# Nanobody interface mutations against the molybdopterin synthase sulfur carrier subunit

Target, the molybdopterin synthase sulfur carrier subunit of Aliicoccus persicus: MKVLLFAGLKQKVGREFIDIPVEQSLEVSALRENIEEIAPTLNGEVYMVAVNENFVRADYRVQKEDTVALIPPVSGG

Starting nanobody, numbered sequentially along the chain: QVQLQESGGGLVQAGGSLRLSCAASGSVSSHNVRTWYRQAPGKQREWVATMLGPALIDYASSVEGRFTLSRDNAKNTVYLQMNSLKPEDTAVYYCNLYQKGTDYWGQGTQVTVSS

All structures are computed models, and the binding outcomes are predictions drawn from them rather than measurements.

## CDR3 at target K2 and CDR2 at target F6

The D103S mutation in CDR3 reduces predicted binding relative to the starting nanobody, which remains the current lead. Binder D103 forms a salt bridge with target K2, whereas serine only grazes that lysine. The loss of the complementary charge is the likely cost.

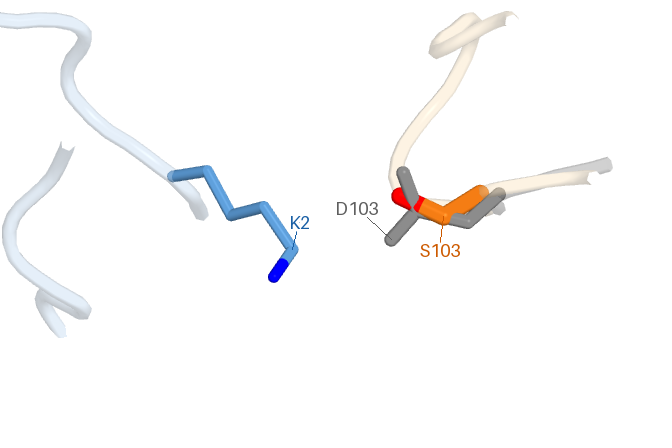
Binder mutation D103S beside target K2, with the old side chain in gray, the new one in orange and the target in blue. In every panel, a dashed line is a polar contact in that particular model; only those that persist from model to model count as bonds in the text.

Combining L56G in CDR2 with Y98T in CDR3 is predicted to diminish binding greatly. Binder L56 rests against target F6, E53 and I71, while binder Y98 lies along target K2 and hydrogen bonds to its backbone. Glycine has no side chain to pack and threonine has far less reach than tyrosine, but the mutant cannot be placed reliably on the target, and either mutation could be responsible.

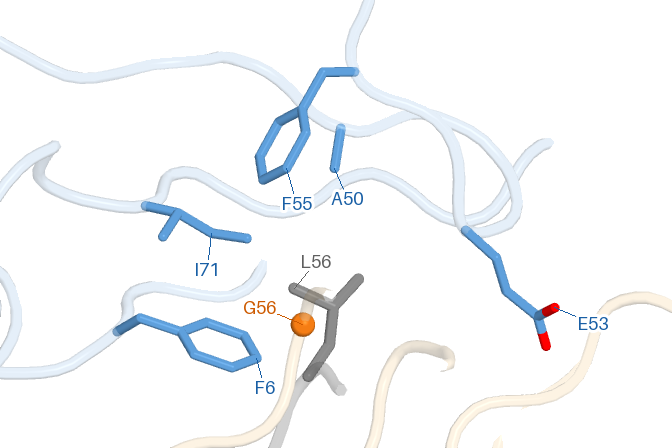
Binder mutation L56G with target F6, A50, E53, F55 and I71.

A mutant carrying D58F in CDR2 along with D103S is far inferior by the score. Binder D58 normally contacts target F6, hydrogen bonds to the backbone of A7 and forms a salt bridge with K10. Phenylalanine can supply neither polar interaction, and no dependable binding mode emerges. Since D103S alone costs less, D58F probably adds to the damage.

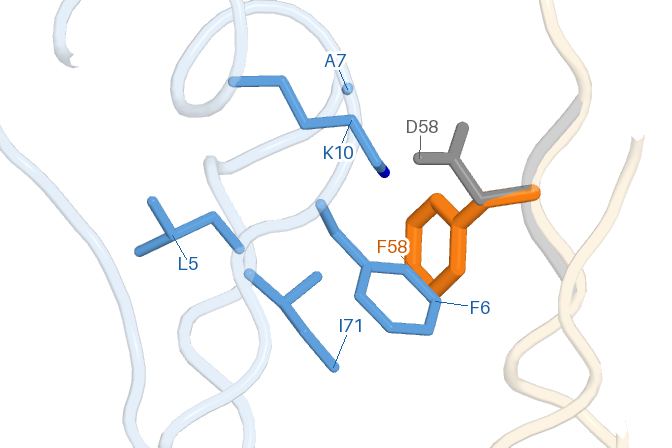
Binder mutation D58F, laid onto the earlier design's pose, with target L5, F6, A7, K10 and I71.

With L56F alone, predicted binding is improved, and this mutant becomes the current lead. The ring keeps leucine's contacts with target F6, E53 and I71 and also reaches A50 and F55, suggesting that it fills this largely hydrophobic patch more completely. Elsewhere, binder H31 gains a hydrogen bond to target E53, and binder framework residue Y37 gains packing and a hydrogen bond with target E16. Binder V33 loses its contact with target T67.

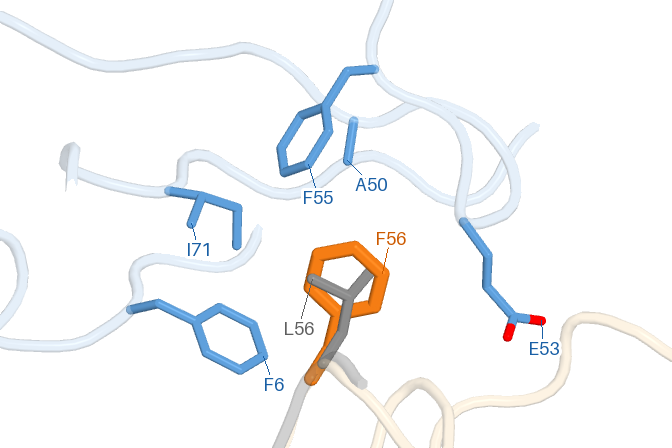
Binder mutation L56F among target F6, A50, E53, F55 and I71.

## The loops facing target T67, E53 and K2

Introducing V33Y in CDR1 and I57M in CDR2 sharply reduces predicted binding. Binder V33 touches target L4; tyrosine keeps that contact, adds T67 and V68, and hydrogen bonds to the V68 backbone. However, binder H31 trades its hydrogen bonds with target E53 and T67 for one to the N52 backbone, and binder Y37 loses its bond to target E16. Binder residue 57 only brushes target F6 in either form. The bulky tyrosine may displace neighboring contacts, although its effect is not isolated.

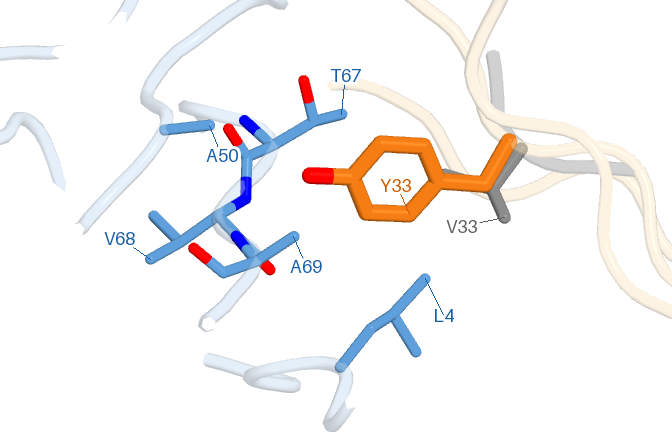
Binder mutation V33Y with target L4, A50, T67, V68 and A69.

The H31E and Y98D double mutant scores far below the current lead. In CDR1, binder H31 sits against target N52, hydrogen bonds to E53 and uses its backbone to bond with T67. A glutamate here could repel target E53, while aspartate at binder position 98 removes the ring that lies along target K2. These explanations are tentative because the modeled complex is unreliable.

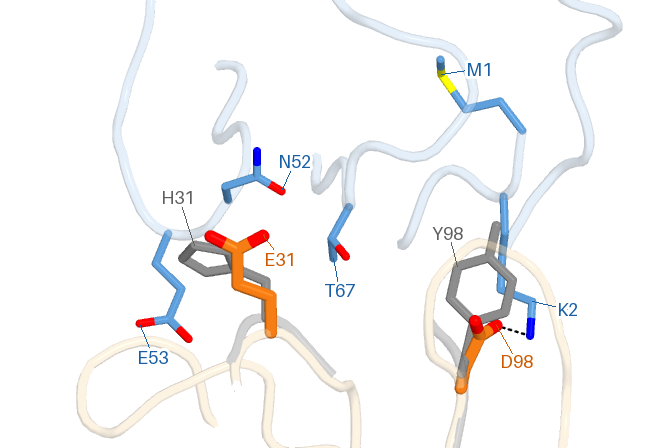
Binder mutations H31E and Y98D with target M1, K2, N52, E53 and T67.

Together, P54S and A55S in CDR2 are predicted to boost binding, and both join L56F in the current lead. Previously, binder P54 scarcely meets target E53 and binder A55 has no persistent contact. Both serines now hydrogen bond to E53 through their backbones, and S55 adds a side-chain hydrogen bond and packing. Replacing proline frees a backbone NH, which plausibly helps the loop cradle the carboxylate, though the gain belongs to the pair. Binder L52 also gains contact with target F6 and binder H31 bonds to the target N52 backbone, while binder F56 loses contact with E53.

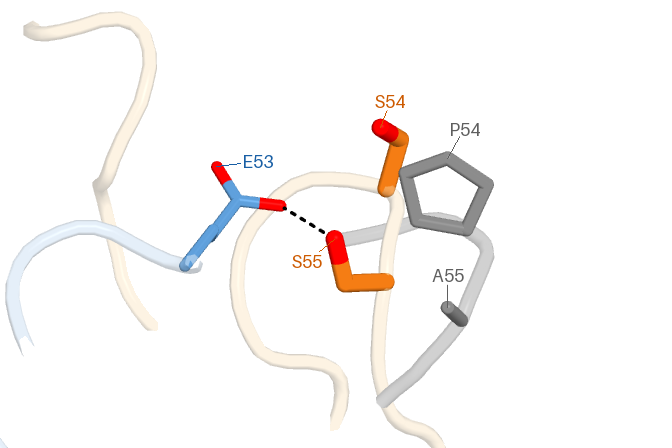
Binder mutations P54S and A55S beside target E53.

Predicted binding falls steeply when S54Y is paired with Y98L. Binder Y54 hardly touches target E53, the backbone bonds from binder positions 54 and 55 disappear, and binder L52 no longer packs against target F6. Leucine at position 98 still contacts target K2 but has no hydroxyl to bond with its backbone. Hydrogen bonds are thus lost in both loops, and this mutant alone cannot show which mutation matters more.

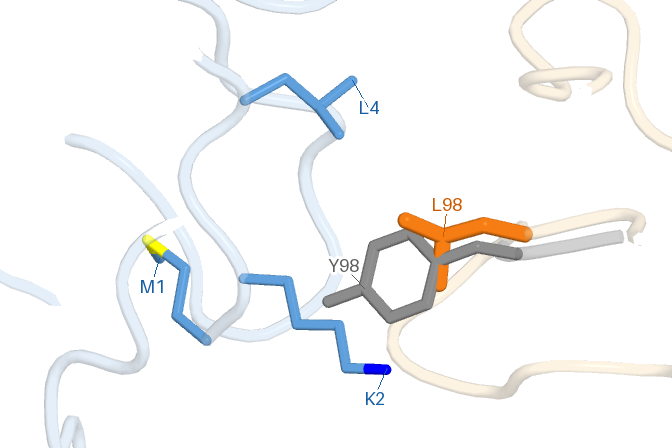
Binder mutation Y98L with target M1, K2 and L4.

## CDR2 between target K10 and E53

On its own, D58L greatly reduces predicted binding. Leucine is close to aspartate in size but can neither pair with target K10 nor accept a hydrogen bond from the A7 backbone. The mutant has no well-defined placement on the target, suggesting that hydrophobic contact with target F6 cannot substitute for those polar interactions.

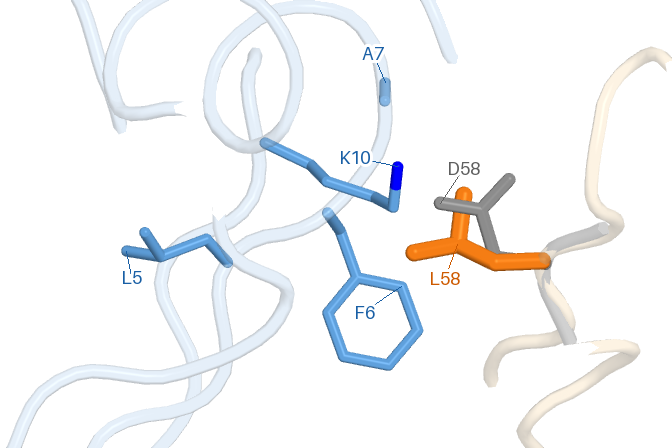
Binder mutation D58L with target L5, F6, A7 and K10.

When S54D accompanies D58L, the mutant is also far inferior to the current lead by the score, with no trustworthy binding mode. Aspartate at binder position 54 puts a negative charge where the backbone had bonded to target E53, which could be unfavorable. Its contribution is unknown, since D58L already produces a large loss by itself.

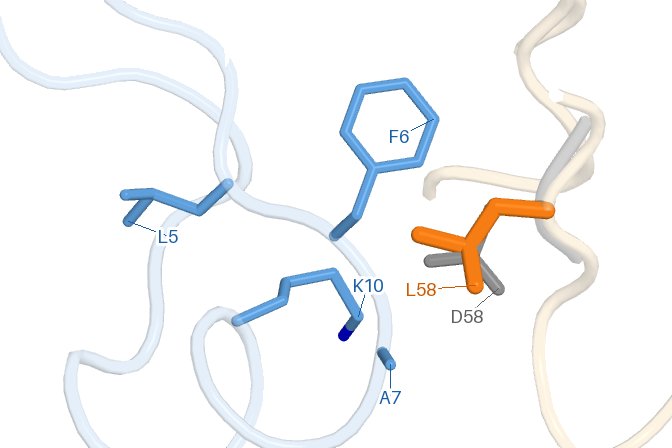
Binder mutation D58L, from the double mutant, near target L5, F6, A7 and K10.

The CDR2 mutations L52D and S54F are predicted to diminish binding severely. Binder L52 lies against target L4, F6, E53 and T67; aspartate gives up that packing and brings a like charge close to E53. Binder F54 and H31 now pack against E53 and the binder G53 backbone bonds to it, but the hydrogen bonds from positions 54 and 55 vanish, as does the one from H31 to target N52. Repulsion and lost packing probably outweigh the new contacts.

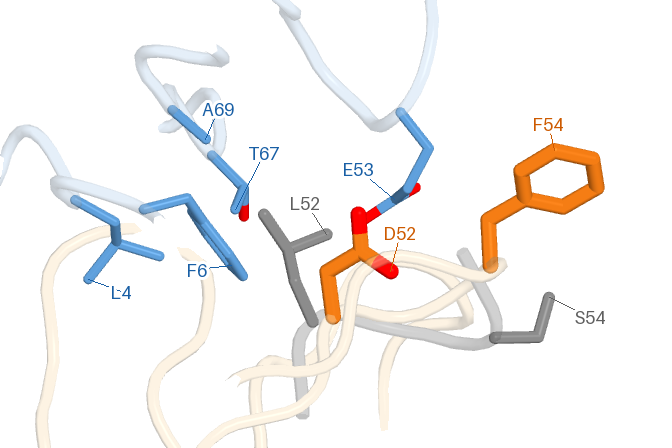
Binder mutations L52D and S54F with target L4, F6, E53, T67 and A69.

The single mutation D58I leaves predicted binding much reduced. Like leucine, isoleucine offers only hydrocarbon to a site where aspartate engages target K10 and the A7 backbone. The binder's position becomes uncertain, consistent with a need for polar chemistry here regardless of how the side chain branches.

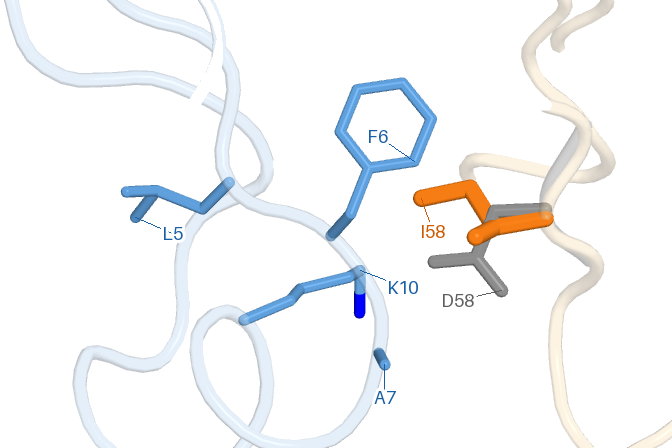
Binder mutation D58I with target L5, F6, A7 and K10.

By the score, D58N is far inferior to the current lead. Asparagine hydrogen bonds to the backbones of target L5 and A7 and rests against F6 and K10, but forms no salt bridge. Binder S54 and S55 also lose their backbone bonds to target E53, and binder Y37 loses its packing with target E16. Because asparagine preserves shape and hydrogen bonding, the result points to the negative charge as the key property of D58.

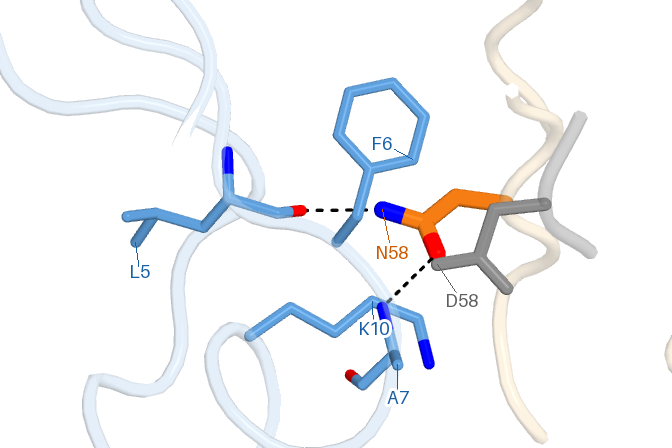
Binder mutation D58N beside target L5, F6, A7 and K10.

## The three CDRs and the target's charged residues

With S54A in CDR2 and K100H in CDR3, predicted binding is essentially unchanged, and neither mutation is carried forward. Alanine retains the backbone hydrogen bond to target E53, suggesting that the hydroxyl of binder S54 is dispensable. Histidine largely gives up the contact between binder K100 and target E65, which appears to contribute little, unless the two mutations offset each other.

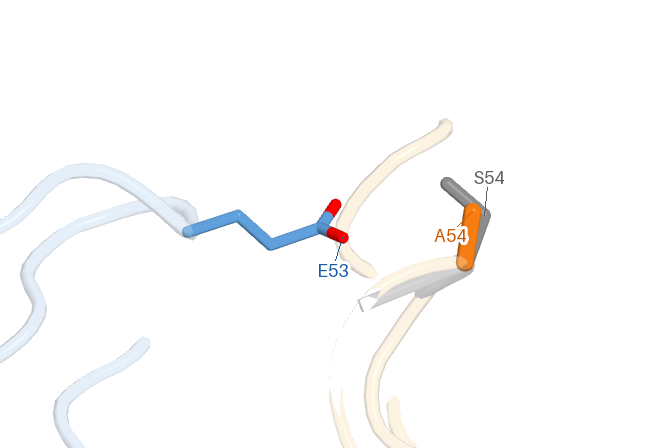
Binder mutation S54A beside target E53.

Pairing S30N in CDR1 with G53P in CDR2 strongly reduces predicted binding. Both original binder residues only skim target E53. Asparagine makes no lasting contact, while proline presses against the glutamate. Binder H31 loses its hydrogen bonds to target N52 and E53, and binder L52 loses contact with target T67. Replacing flexible glycine with rigid proline may distort this region, although S30N could also contribute.

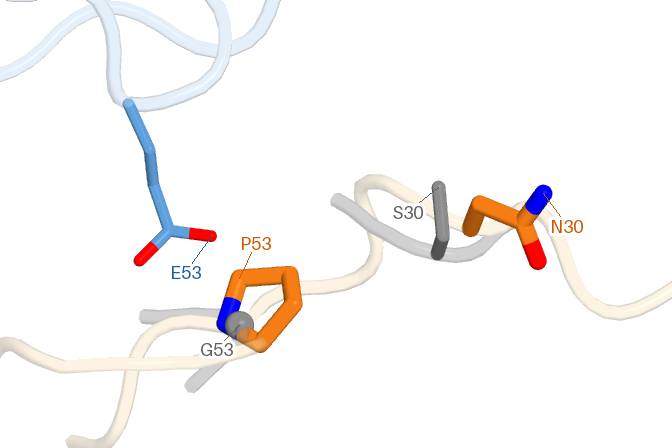
Binder mutations S30N and G53P beside target E53.

D58Q combined with Y98I is predicted to diminish binding greatly, and the mutant has no reliable position on the target. Glutamine is longer than binder D58 and lacks the charge that pairs with target K10. The isoleucine side chain cannot reproduce the hydrogen bond from binder Y98 to the target K2 backbone. Either loss, or both, could account for the result.

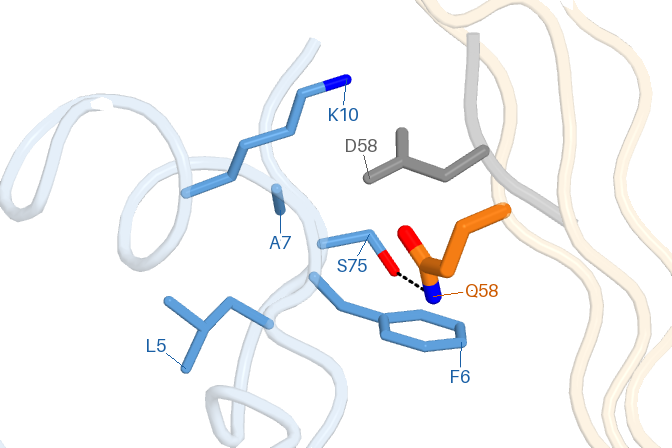
Binder mutation D58Q with target L5, F6, A7, K10 and S75.

The mutant with S30R and S54Y is superior by the score and becomes the current lead. Binder R30 forms a salt bridge with target E53, which serine had scarcely reached, and binder Y54 keeps the backbone hydrogen bond to the same residue. Binder H31 gains packing against E53 while losing its bond to the target N52 backbone. The new charge pair is a plausible source of the gain, but neither mutation is tested alone. Tyrosine is tolerated at position 54 here, which suggests that Y98L drives the earlier loss with S54Y.

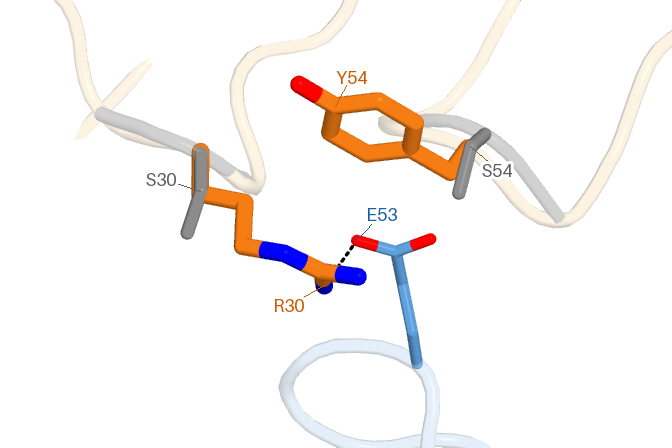
Binder mutations S30R and S54Y beside target E53.

## The interface as a whole

The best design overall carries S30R, P54Y, A55S and L56F. Its predicted binding is greatly improved over the starting nanobody, and its interface is modeled with confidence.

Final nanobody: QVQLQESGGGLVQAGGSLRLSCAASGSVSRHNVRTWYRQAPGKQREWVATMLGYSFIDYASSVEGRFTLSRDNAKNTVYLQMNSLKPEDTAVYYCNLYQKGTDYWGQGTQVTVSS

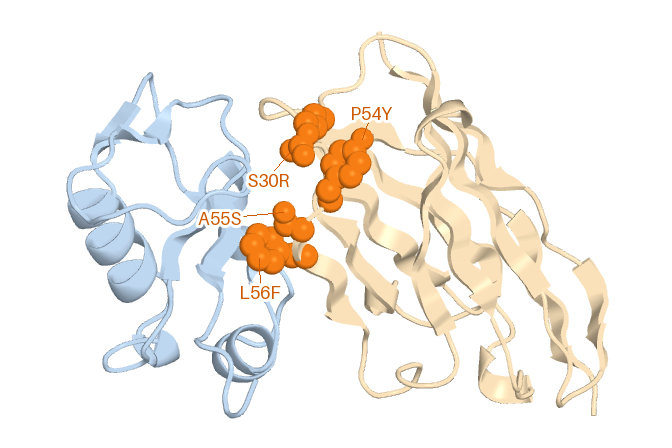
The whole final complex, with the target in pale blue, the binder in pale orange and the side chains that differ from the start as orange spheres.

The predictions favor a binder that meets the target's lysines with negative charges. Aspartate at binder position 58, paired with target K10, is the clearest preference: every mutant lacking it scores far lower, even with asparagine in its place. Target K2 is best served by binder D103 and probably Y98, though that tyrosine is only ever replaced alongside another mutation.

Around target E53, the models favor a positive charge and hydrogen bond donors: binder R30, H31, S55 and a free backbone NH at position 54, where serine, alanine and tyrosine can all fit. The hydrophobic surface around target F6 prefers phenylalanine to leucine at binder position 56, with L52 packing nearby. Binder V33 covers target L4, while framework residues Y37 and W47 meet target E16.

The main changes to avoid are neutral residues at binder positions 58 and 103. Less certainly, because the evidence comes from double mutants, the predictions also disfavor acidic side chains near target E53, a bulky residue at binder position 33, proline at 53 and glycine at 56.